Reading mutations in a minibinder against an oomycete SPX domain-containing protein

The target is an SPX domain-containing protein from Oomycota.

Target sequence: MKFGKVLQQSIELSSTDWEHSWVNYKQLKRIIKDCAHVSKHDKLKKEKLEANKLQNGNNDTIRQSPDELNFFRTVRAEMAKITQLFMKEQSRYGVSVAEIDAEFKLVQAELDTNQATKTSIMGGCVSLFKEMLLLENFALINYCGISKVD

Starting minibinder sequence: METKEDVFEEIRELMRKLWNAAEGTVRFLMDFISRYPEFFGEEIQKLVEKLEEAVNEGDLEEYLEVFSEIIEELKKL

Computed backbone of the complex, before any changes:
């Protein structure tokens, strides 16, 4: 299955709060192609530079493409946003799990257990599991998209 | 002055953090479903174990296949 199809399916299944955090795969794919072209050129320069060794301190800066550096700064910014979103959502799910655990323990302790209440707890539990699973998928899909830049 | 190599190193650190968090989340998912066996069936437990194995091995193709199977099983609940 193509990565772009998997990404689109994951976005459709996931919370709308994450819409702006998903990796823009088409943009990354285009930039990867552009970087591969530049990287071949830079690789040839590096092989020649290794033969000569040691230049003044500005040579590394001069040989880096400004567009390539700005691309990687953009990737870094997107990774930081993804990581912050993940940590925030994980913390929020921890609170939600504790709330469900407490409610479930009360239902287990009561003699007069309402079937509607038990069904509601089950629905909340399954929904929370799905949300945590989608967060896991969000992390790995974005990791996969970023690793393809490499 | 920031170089491409400086930015690469930070990206690798963020990727490592994200991967480690993803591994931890799978373990958390397994612990979560084990607390509520009456809500989750044996099939979902087996699939989450496969998901953990795929993540630990870095087998992203297997991960995506297993993930899709879990979603289908959840629709039955």
């Amino acid at each position: 299955m193509k990565f772009g199809k998997v990404l689109q399916q994951s976005i459709e299944l996931s919370s709308t709060d994450w819409e702006h955090s998903w990796v823009n795969y088409k943009q990354l794919k285009r930039i990867i192609k552009d970087c591969a072209h530049v990287s071949k050129h830079d690789k040839l320069k590096k092989e020649k530079l290794e033969a000569n060794k040691l230049q003044n301190g500005n040579n590394d800066t001069i040989r880096q493409s400004p567009d390539e550096l700005n691309f990687f700064r953009t990737v870094r910014a997107e990774m930081a946003k993804i990581t912050q979103l993940f940590m925030k959502e994980q913390s929020r799910y921890g609170v939600s799990v504790a709330e469900i655990d407490a409610e479930f323990k009360l239902v287990q302790a009561e003699l007069d257990t309402n079937q509607a209440t038990k069904t509601s707890i089950m629905g909340g539990c399954v929904s929370l599991f799905k949300e945590m699973l989608l967060l896991e998928n969000f992390a790995l899909i974005n990791y996969c998209g970023i690793s393809k830049v490499d | 002055m920031e170089t491409k190599e400086d930015v690469f190193e930070e990206i690798r650190e963020l990727m490592r953090k994200l991967w480690n968090a993803a591994e931890g989340t799978v373990r958390f998912l397994m612990d979560f479903i084990s607390r509520y066996p009456e809500f989750f069936g044996e099939e979902i437990q087996k699939l989450v174990e496969k998901l953990e194995e795929a993540v630990n091995e870095g087998d992203l193709e297997e991960y995506l296949e297993v993930f899709s199977e879990i979603i289908e099983e959840l629709k039955k609940l």

Nothing here was tested in a laboratory: the structures and all effects on binding are a model's predictions.

Q: Leu60, in the binder's third helix, rests against the target's Cys144. After L60Y, is the binder predicted to hold the target more or less avidly?

A: Less avidly, it seems. The tyrosine keeps Cys144 and reaches the target's Tyr143, but contacts shift along the binder's first helix, where Leu18 and Phe32 lose some hydrophobic partners. The larger ring may change how the binder sits. The starting sequence remains the working design.

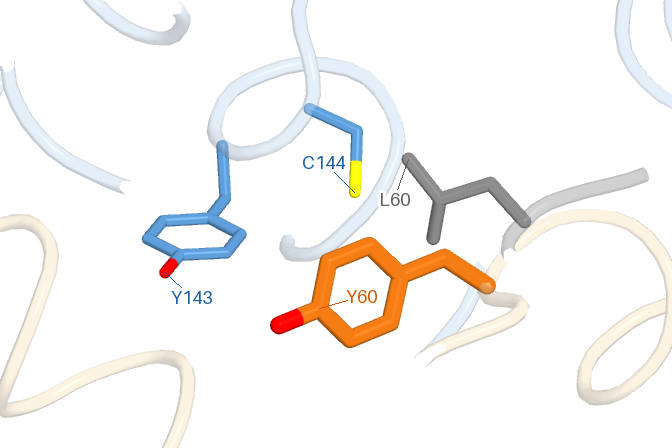
L60Y beside the target's Tyr143 and Cys144, with the old side chain gray, the new one orange and target residues blue. In every panel, a dashed line is a polar contact in that particular model; a bond that most other predictions lack is treated as absent in the text.

Q: The binder's loop residue Phe40 lies against the target's Cys125, Val126 and Phe129. Is predicted binding preserved, improved or reduced following F40Y?

A: Reduced. Tyrosine keeps these neighbors and adds a hydrogen bond to the backbone of Cys125. That bond may not repay the cost of taking a hydroxyl out of water and into a greasy patch.

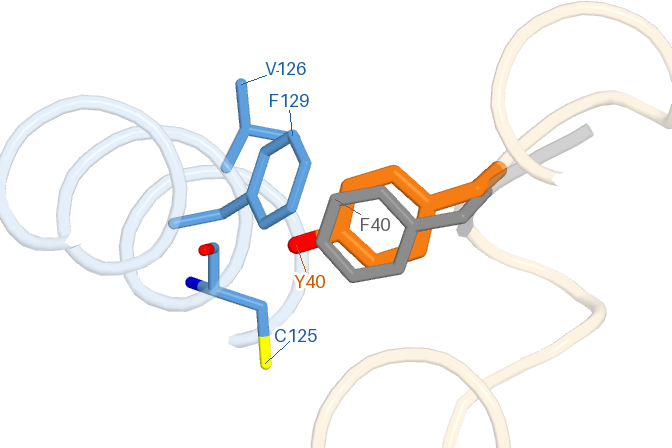
F40Y with the target's Cys125, Val126 and Phe129.

Q: Leu74, in the binder's third helix, meets the target's Phe129 and Lys130. In which direction does L74F push modelled binding?

A: Downward. Phenylalanine keeps both partners and adds the target's Val126, so lost contact is not the explanation. A rigid, flat ring may simply fit this space less well than leucine.

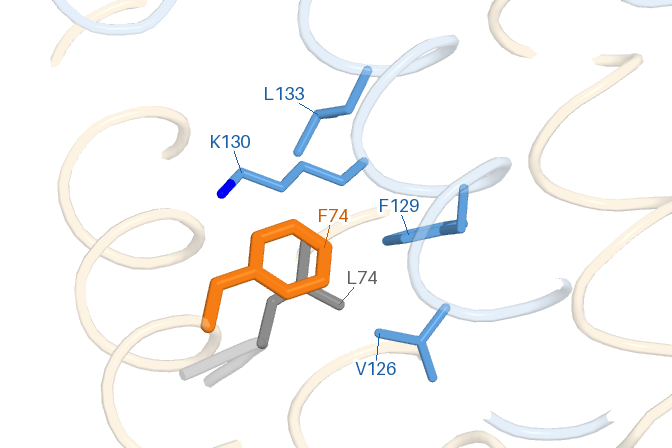
L74F with the target's Val126, Phe129, Lys130 and Leu133.

Q: Ile71, on the same binder helix, only grazes the target's Leu133. Which way would you predict I71H shifts affinity?

A: Downward; affinity likely drops. Histidine finds no lasting partner, and the binder's Phe67 loses the target's Leu134. A more polar side chain here may unsettle the hydrophobic face of the helix.

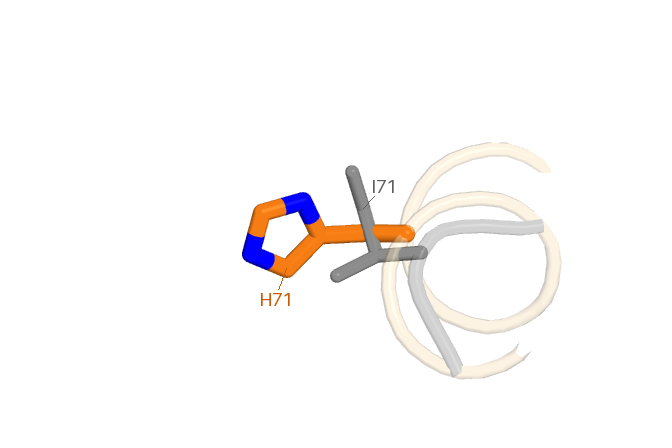
I71H, with the old binder laid onto the new pose and no target residue near enough to draw.

Q: Leu18, in the binder's first helix, nestles among the target's Met79, Ile82, Ala139 and Tyr143. After L18P, does the modelled binder grip more or less avidly?

A: Less avidly, by the prediction. Proline holds none of these contacts steadily, and the binder's Tyr36 loses the target's Ile100. Proline also lacks the backbone NH that a helix uses for hydrogen bonding, so an emptied pocket and a strained helix could both contribute.

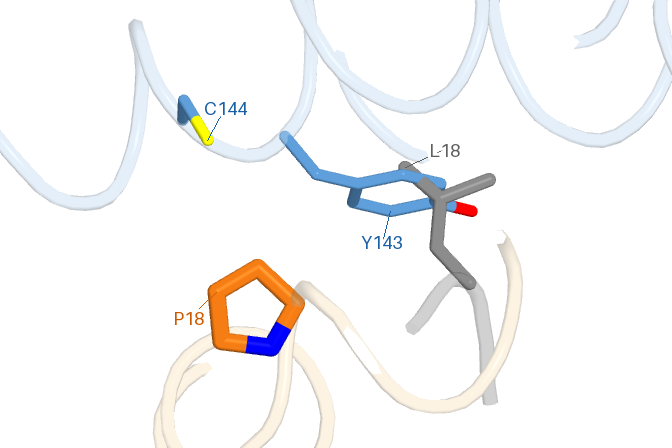
L18P near the target's Tyr143 and Cys144, with the old binder laid onto the new pose.

Q: Leu51, in the binder's second helix, just brushes the target's Leu133. Is computed binding preserved, improved or reduced by L51V?

A: Reduced. Valine makes no persistent contact with the target, though there was little to lose. Being shorter and less suited to helices, it may weaken the binder's own core.

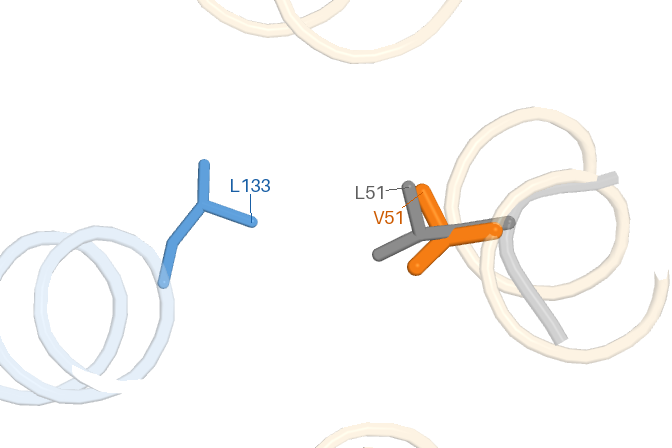
L51V with the target's Leu133.

Q: Met15, in the binder's first helix, reaches the target's Met79, Tyr143, Ile146 and Ser147. In which direction does M15Q push predicted binding?

A: Downward. Glutamine loses Ser147, keeps the others and hydrogen-bonds to the backbone of Ile146. It has roughly methionine's length, but its polar amide probably suits this largely hydrophobic pocket less well.

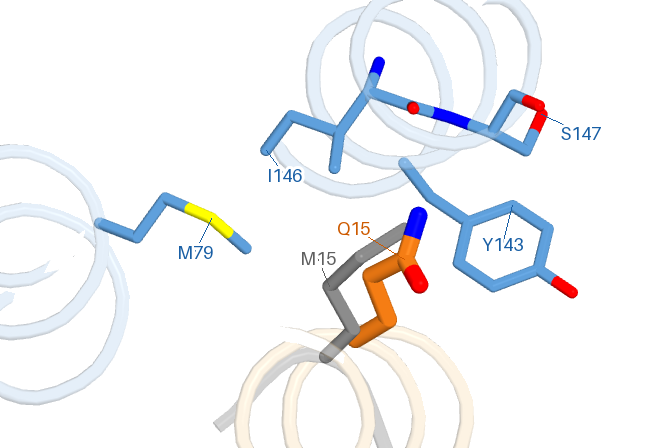
M15Q with the target's Met79, Tyr143, Ile146 and Ser147.

Q: Glu38, in the loop after the binder's first helix, makes only glancing contact with the target's Phe104. Which way do you predict E38D moves affinity?

A: Upward; affinity likely rises. Aspartate has no stable target partner, and the binder's Tyr36 loses both the target's Ile100 and a hydrogen bond to the backbone of Asp101. The contacts do not explain the gain, although the shorter acid might suit the loop's shape. This variant becomes the working design.

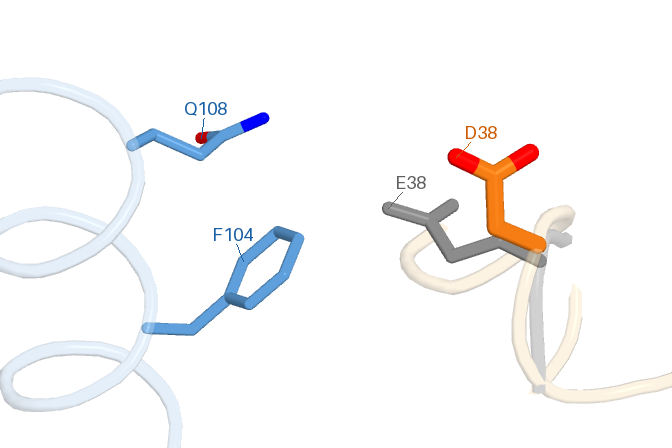
E38D with the target's Phe104 and Gln108.

Q: In the new working design, the binder's Met15 still touches the target's Met79, Tyr143, Ile146 and Ser147. After M15L, is the target expected to be bound more or less avidly?

A: Much less avidly, the model suggests. Leucine, like glutamine, loses Ser147, and new contacts elsewhere do not make up the difference. Since a polar and a nonpolar replacement both do worse, the pocket seems to favor methionine's combination of reach, flexibility and hydrophobicity.

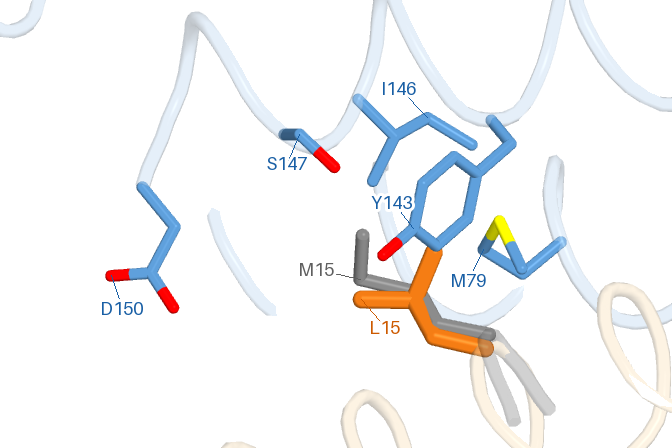
M15L with the target's Met79, Tyr143, Ile146, Ser147 and Asp150.

Q: Phe28, in the binder's first helix, leans on the target's Val97 and Met132. Following F28M, is predicted binding preserved, improved or reduced?

A: Reduced. Methionine gives up both partners and touches the target's Gly94 instead. Along the helix, the binder gains hydrogen bonds to the target's Gln90 but sheds contacts with Phe72, Leu128 and Tyr143. The broad ring probably fills this spot better than a thin, flexible chain.

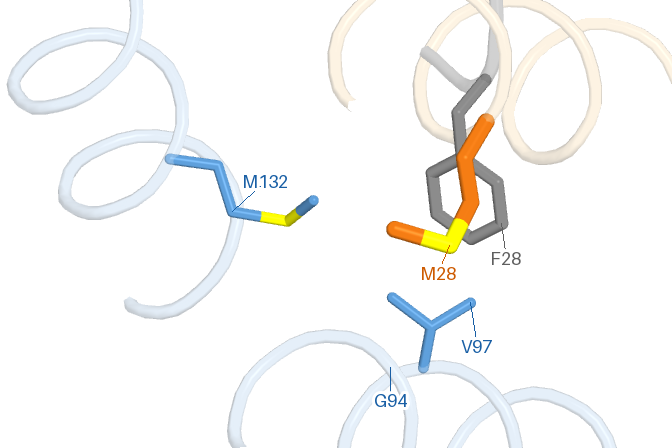
F28M with the target's Gly94, Val97 and Met132.

Q: The binder's Phe40 still sits on the target's Cys125, Val126 and Phe129. With Asp38 now nearby in the loop, in which direction does F40Y push computed binding?

A: Steeply downward. The tyrosine keeps its neighbors and now hydrogen-bonds to the backbones of both Cys125 and Val126. In either background, added hydrogen bonds accompany weaker predicted binding, which suggests that this patch prefers a wholly nonpolar ring.

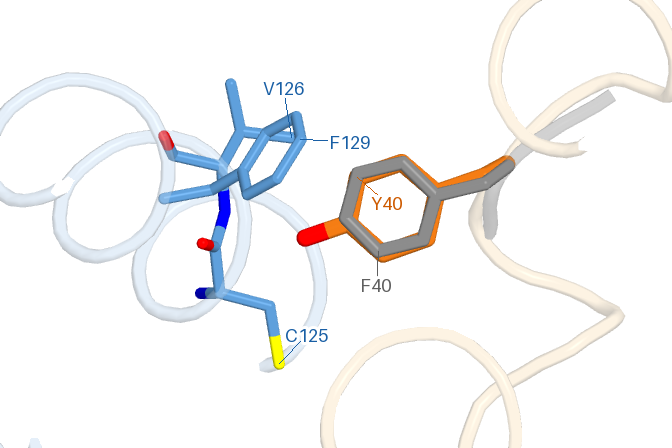
F40Y in the Asp38 design, with the target's Cys125, Val126 and Phe129.

Q: Ala21, in the binder's first helix, touches the target's Phe86. What shift in affinity would you predict for A21G?

A: Upward; a rise is likely. Glycine only skims the target's Phe86 and Gln90. Meanwhile the binder's Leu18 gains Phe86, its Thr25 hydrogen-bonds to Gln90 and its Ile71 settles on Leu133, although contacts with the target's Glu136 and Leu128 thin out. Removing the methyl may let the helix sit more comfortably, but the Phe86 and Gln90 gains also appear in poorer variants, so they are not a full explanation. The working design now carries A21G+E38D.

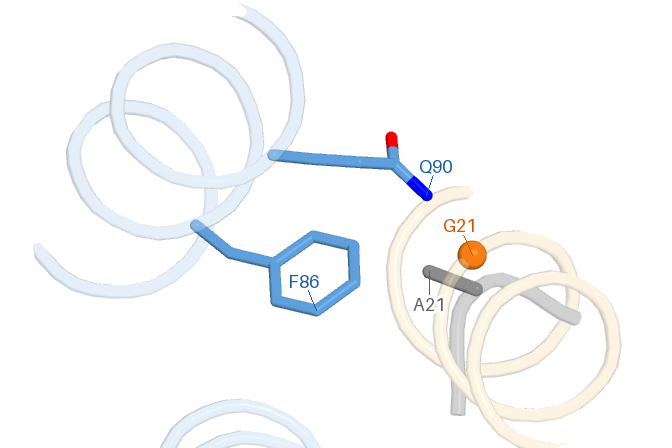
A21G with the target's Phe86 and Gln90.

Q: Leu14, also in the binder's first helix, lies across the target's Met79, Ala80 and Thr83. After L14D, does the binder bind more or less avidly in the model?

A: More avidly, it seems. Aspartate keeps only Met79, and the hydrogen bond from the binder's Thr25 to the target's Gln90 disappears, so the contacts do not account for the result. A negative charge might suit the neighborhood of the target's Arg76, but no salt bridge from Asp14 is seen. The working design becomes L14D+A21G+E38D.

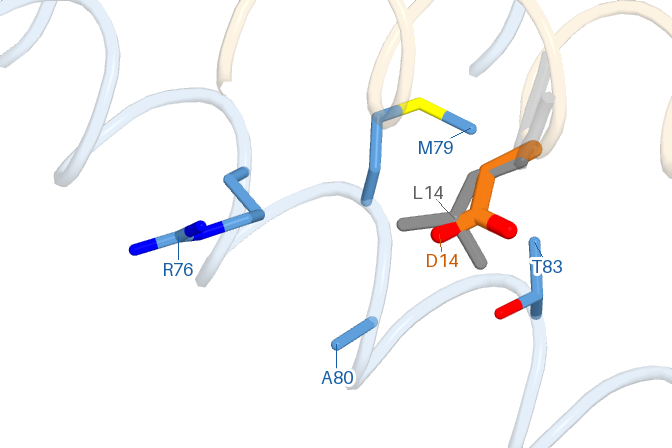
L14D with the target's Arg76, Met79, Ala80 and Thr83.

Q: Trp19, in the binder's first helix, covers the target's Leu140 and Tyr143. Is expected binding preserved, improved or reduced following W19N?

A: Roughly preserved. Asparagine keeps Tyr143 and lets go of Leu140. The big ring may be dispensable because the binder's Ala22 and Tyr63 also cover Leu140. With no clear gain, the working design keeps Trp19.

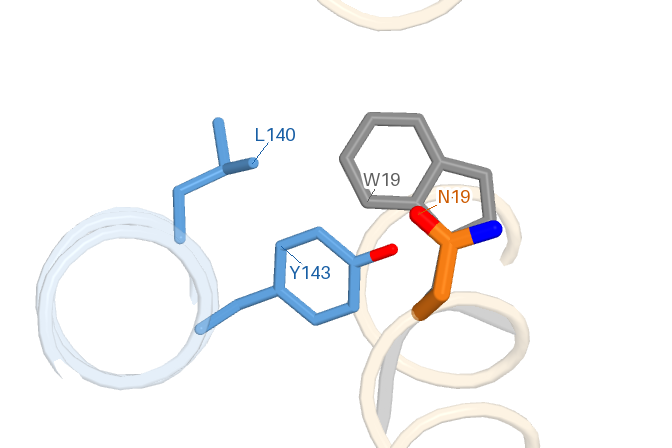
W19N with the target's Leu140 and Tyr143.

Q: Thr25, further along that binder helix, rests on the target's Glu136. In which direction does T25N push predicted binding?

A: Nowhere; it stays about level. Asparagine hydrogen-bonds to Glu136 and to the backbone of the target's Met132. These bonds may just replace ones otherwise made with water. The mutation is not carried forward.

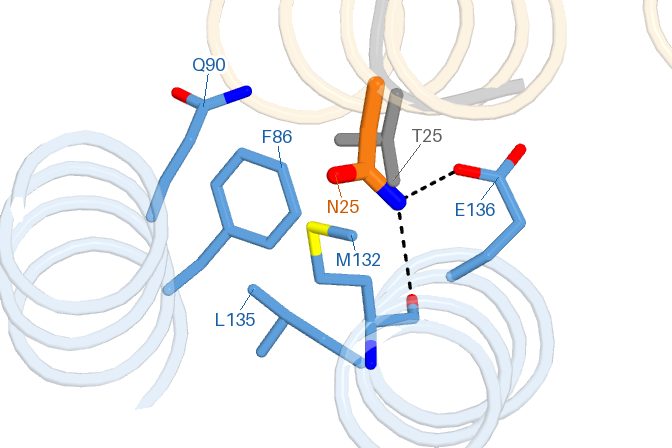
T25N with the target's Phe86, Gln90, Met132, Leu135 and Glu136.

Q: The binder's Leu74 still contacts the target's Phe129 and Lys130. Which way would you predict L74V shifts affinity?

A: Downward; affinity is expected to fall. Valine keeps Phe129 but no longer reaches Lys130, and the binder's Phe67 loses the target's Leu13. With both a larger and a smaller side chain faring worse, leucine appears to have the size and shape this site prefers.

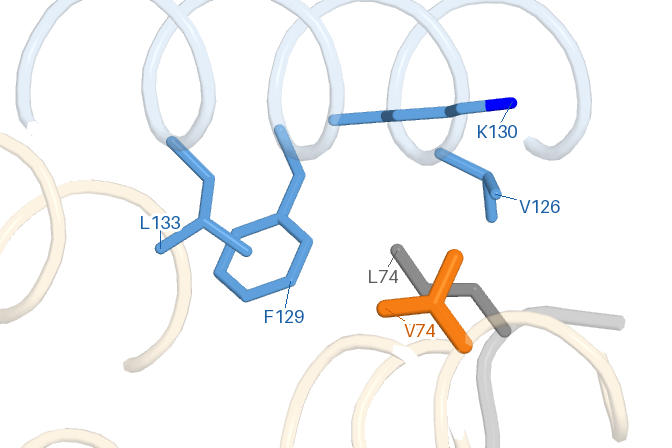
L74V with the target's Val126, Phe129, Lys130 and Leu133.

Q: Glu10, in the binder's first helix, lies along the target's Arg76 and forms a salt bridge with it. After E10K, is the binder predicted to bind more or less avidly?

A: Apparently neither; predicted binding looks unchanged. Lysine stays against Arg76 without the salt bridge, and the binder's Phe32 regains the target's Leu128. The bridge may be worth little, perhaps because the binder's Glu2 also pairs with Arg76. The working design keeps Glu10.

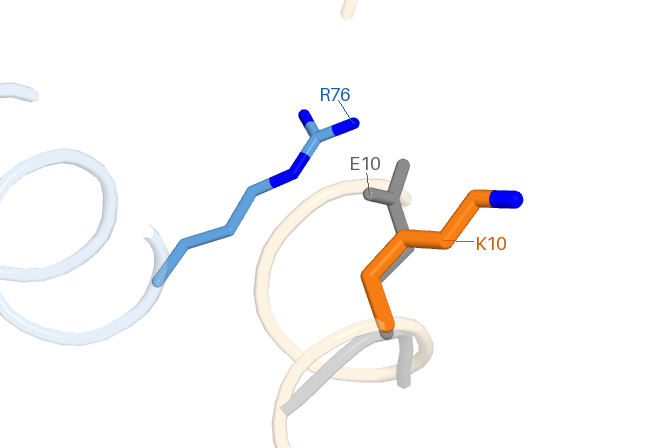
E10K with the target's Arg76.

The best design overall is L14D+A21G+E38D. It is predicted to bind much better than the starting design, and its modelled interface is a confident one.

Final sequence: METKEDVFEEIREDMRKLWNGAEGTVRFLMDFISRYPDFFGEEIQKLVEKLEEAVNEGDLEEYLEVFSEIIEELKKL

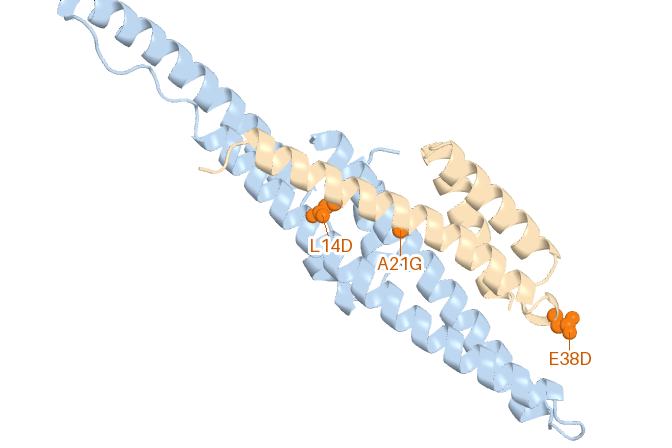
The whole final complex, with the target pale blue, the binder pale orange and the side chains that differ from the start as orange spheres.

The predictions favor a long hydrophobic face with closely fitted side chains. On the binder's first helix, that means flexible methionine at 15 for the pocket around the target's Met79 and Tyr143, leucine at 18 beside Ile82 and Phe86, and phenylalanine at 28 against Val97 and Met132. The target's patch around Phe129 favors plain phenylalanine at binder position 40 and leucine at 74. Leu51, Leu60 and Ile71 of the binder are also best kept, despite their modest contact with the target.

Other contacts persist in the model but were never mutated, so their worth is untested. The binder's Leu29, Phe32, Phe39 and Phe67 extend the hydrophobic face, its Tyr63 hydrogen-bonds to the target's Asn137, and its Glu2, Lys4 and Arg35 form salt bridges.

The predicted gains come from smaller side chains: aspartate at binder positions 14 and 38, and glycine at 21. Positions 10, 19 and 25 tolerate the changes tried. The predictions argue against proline within the first helix, polar groups in the hydrophobic pockets even when they add hydrogen bonds, and reshaping side chains that already fit.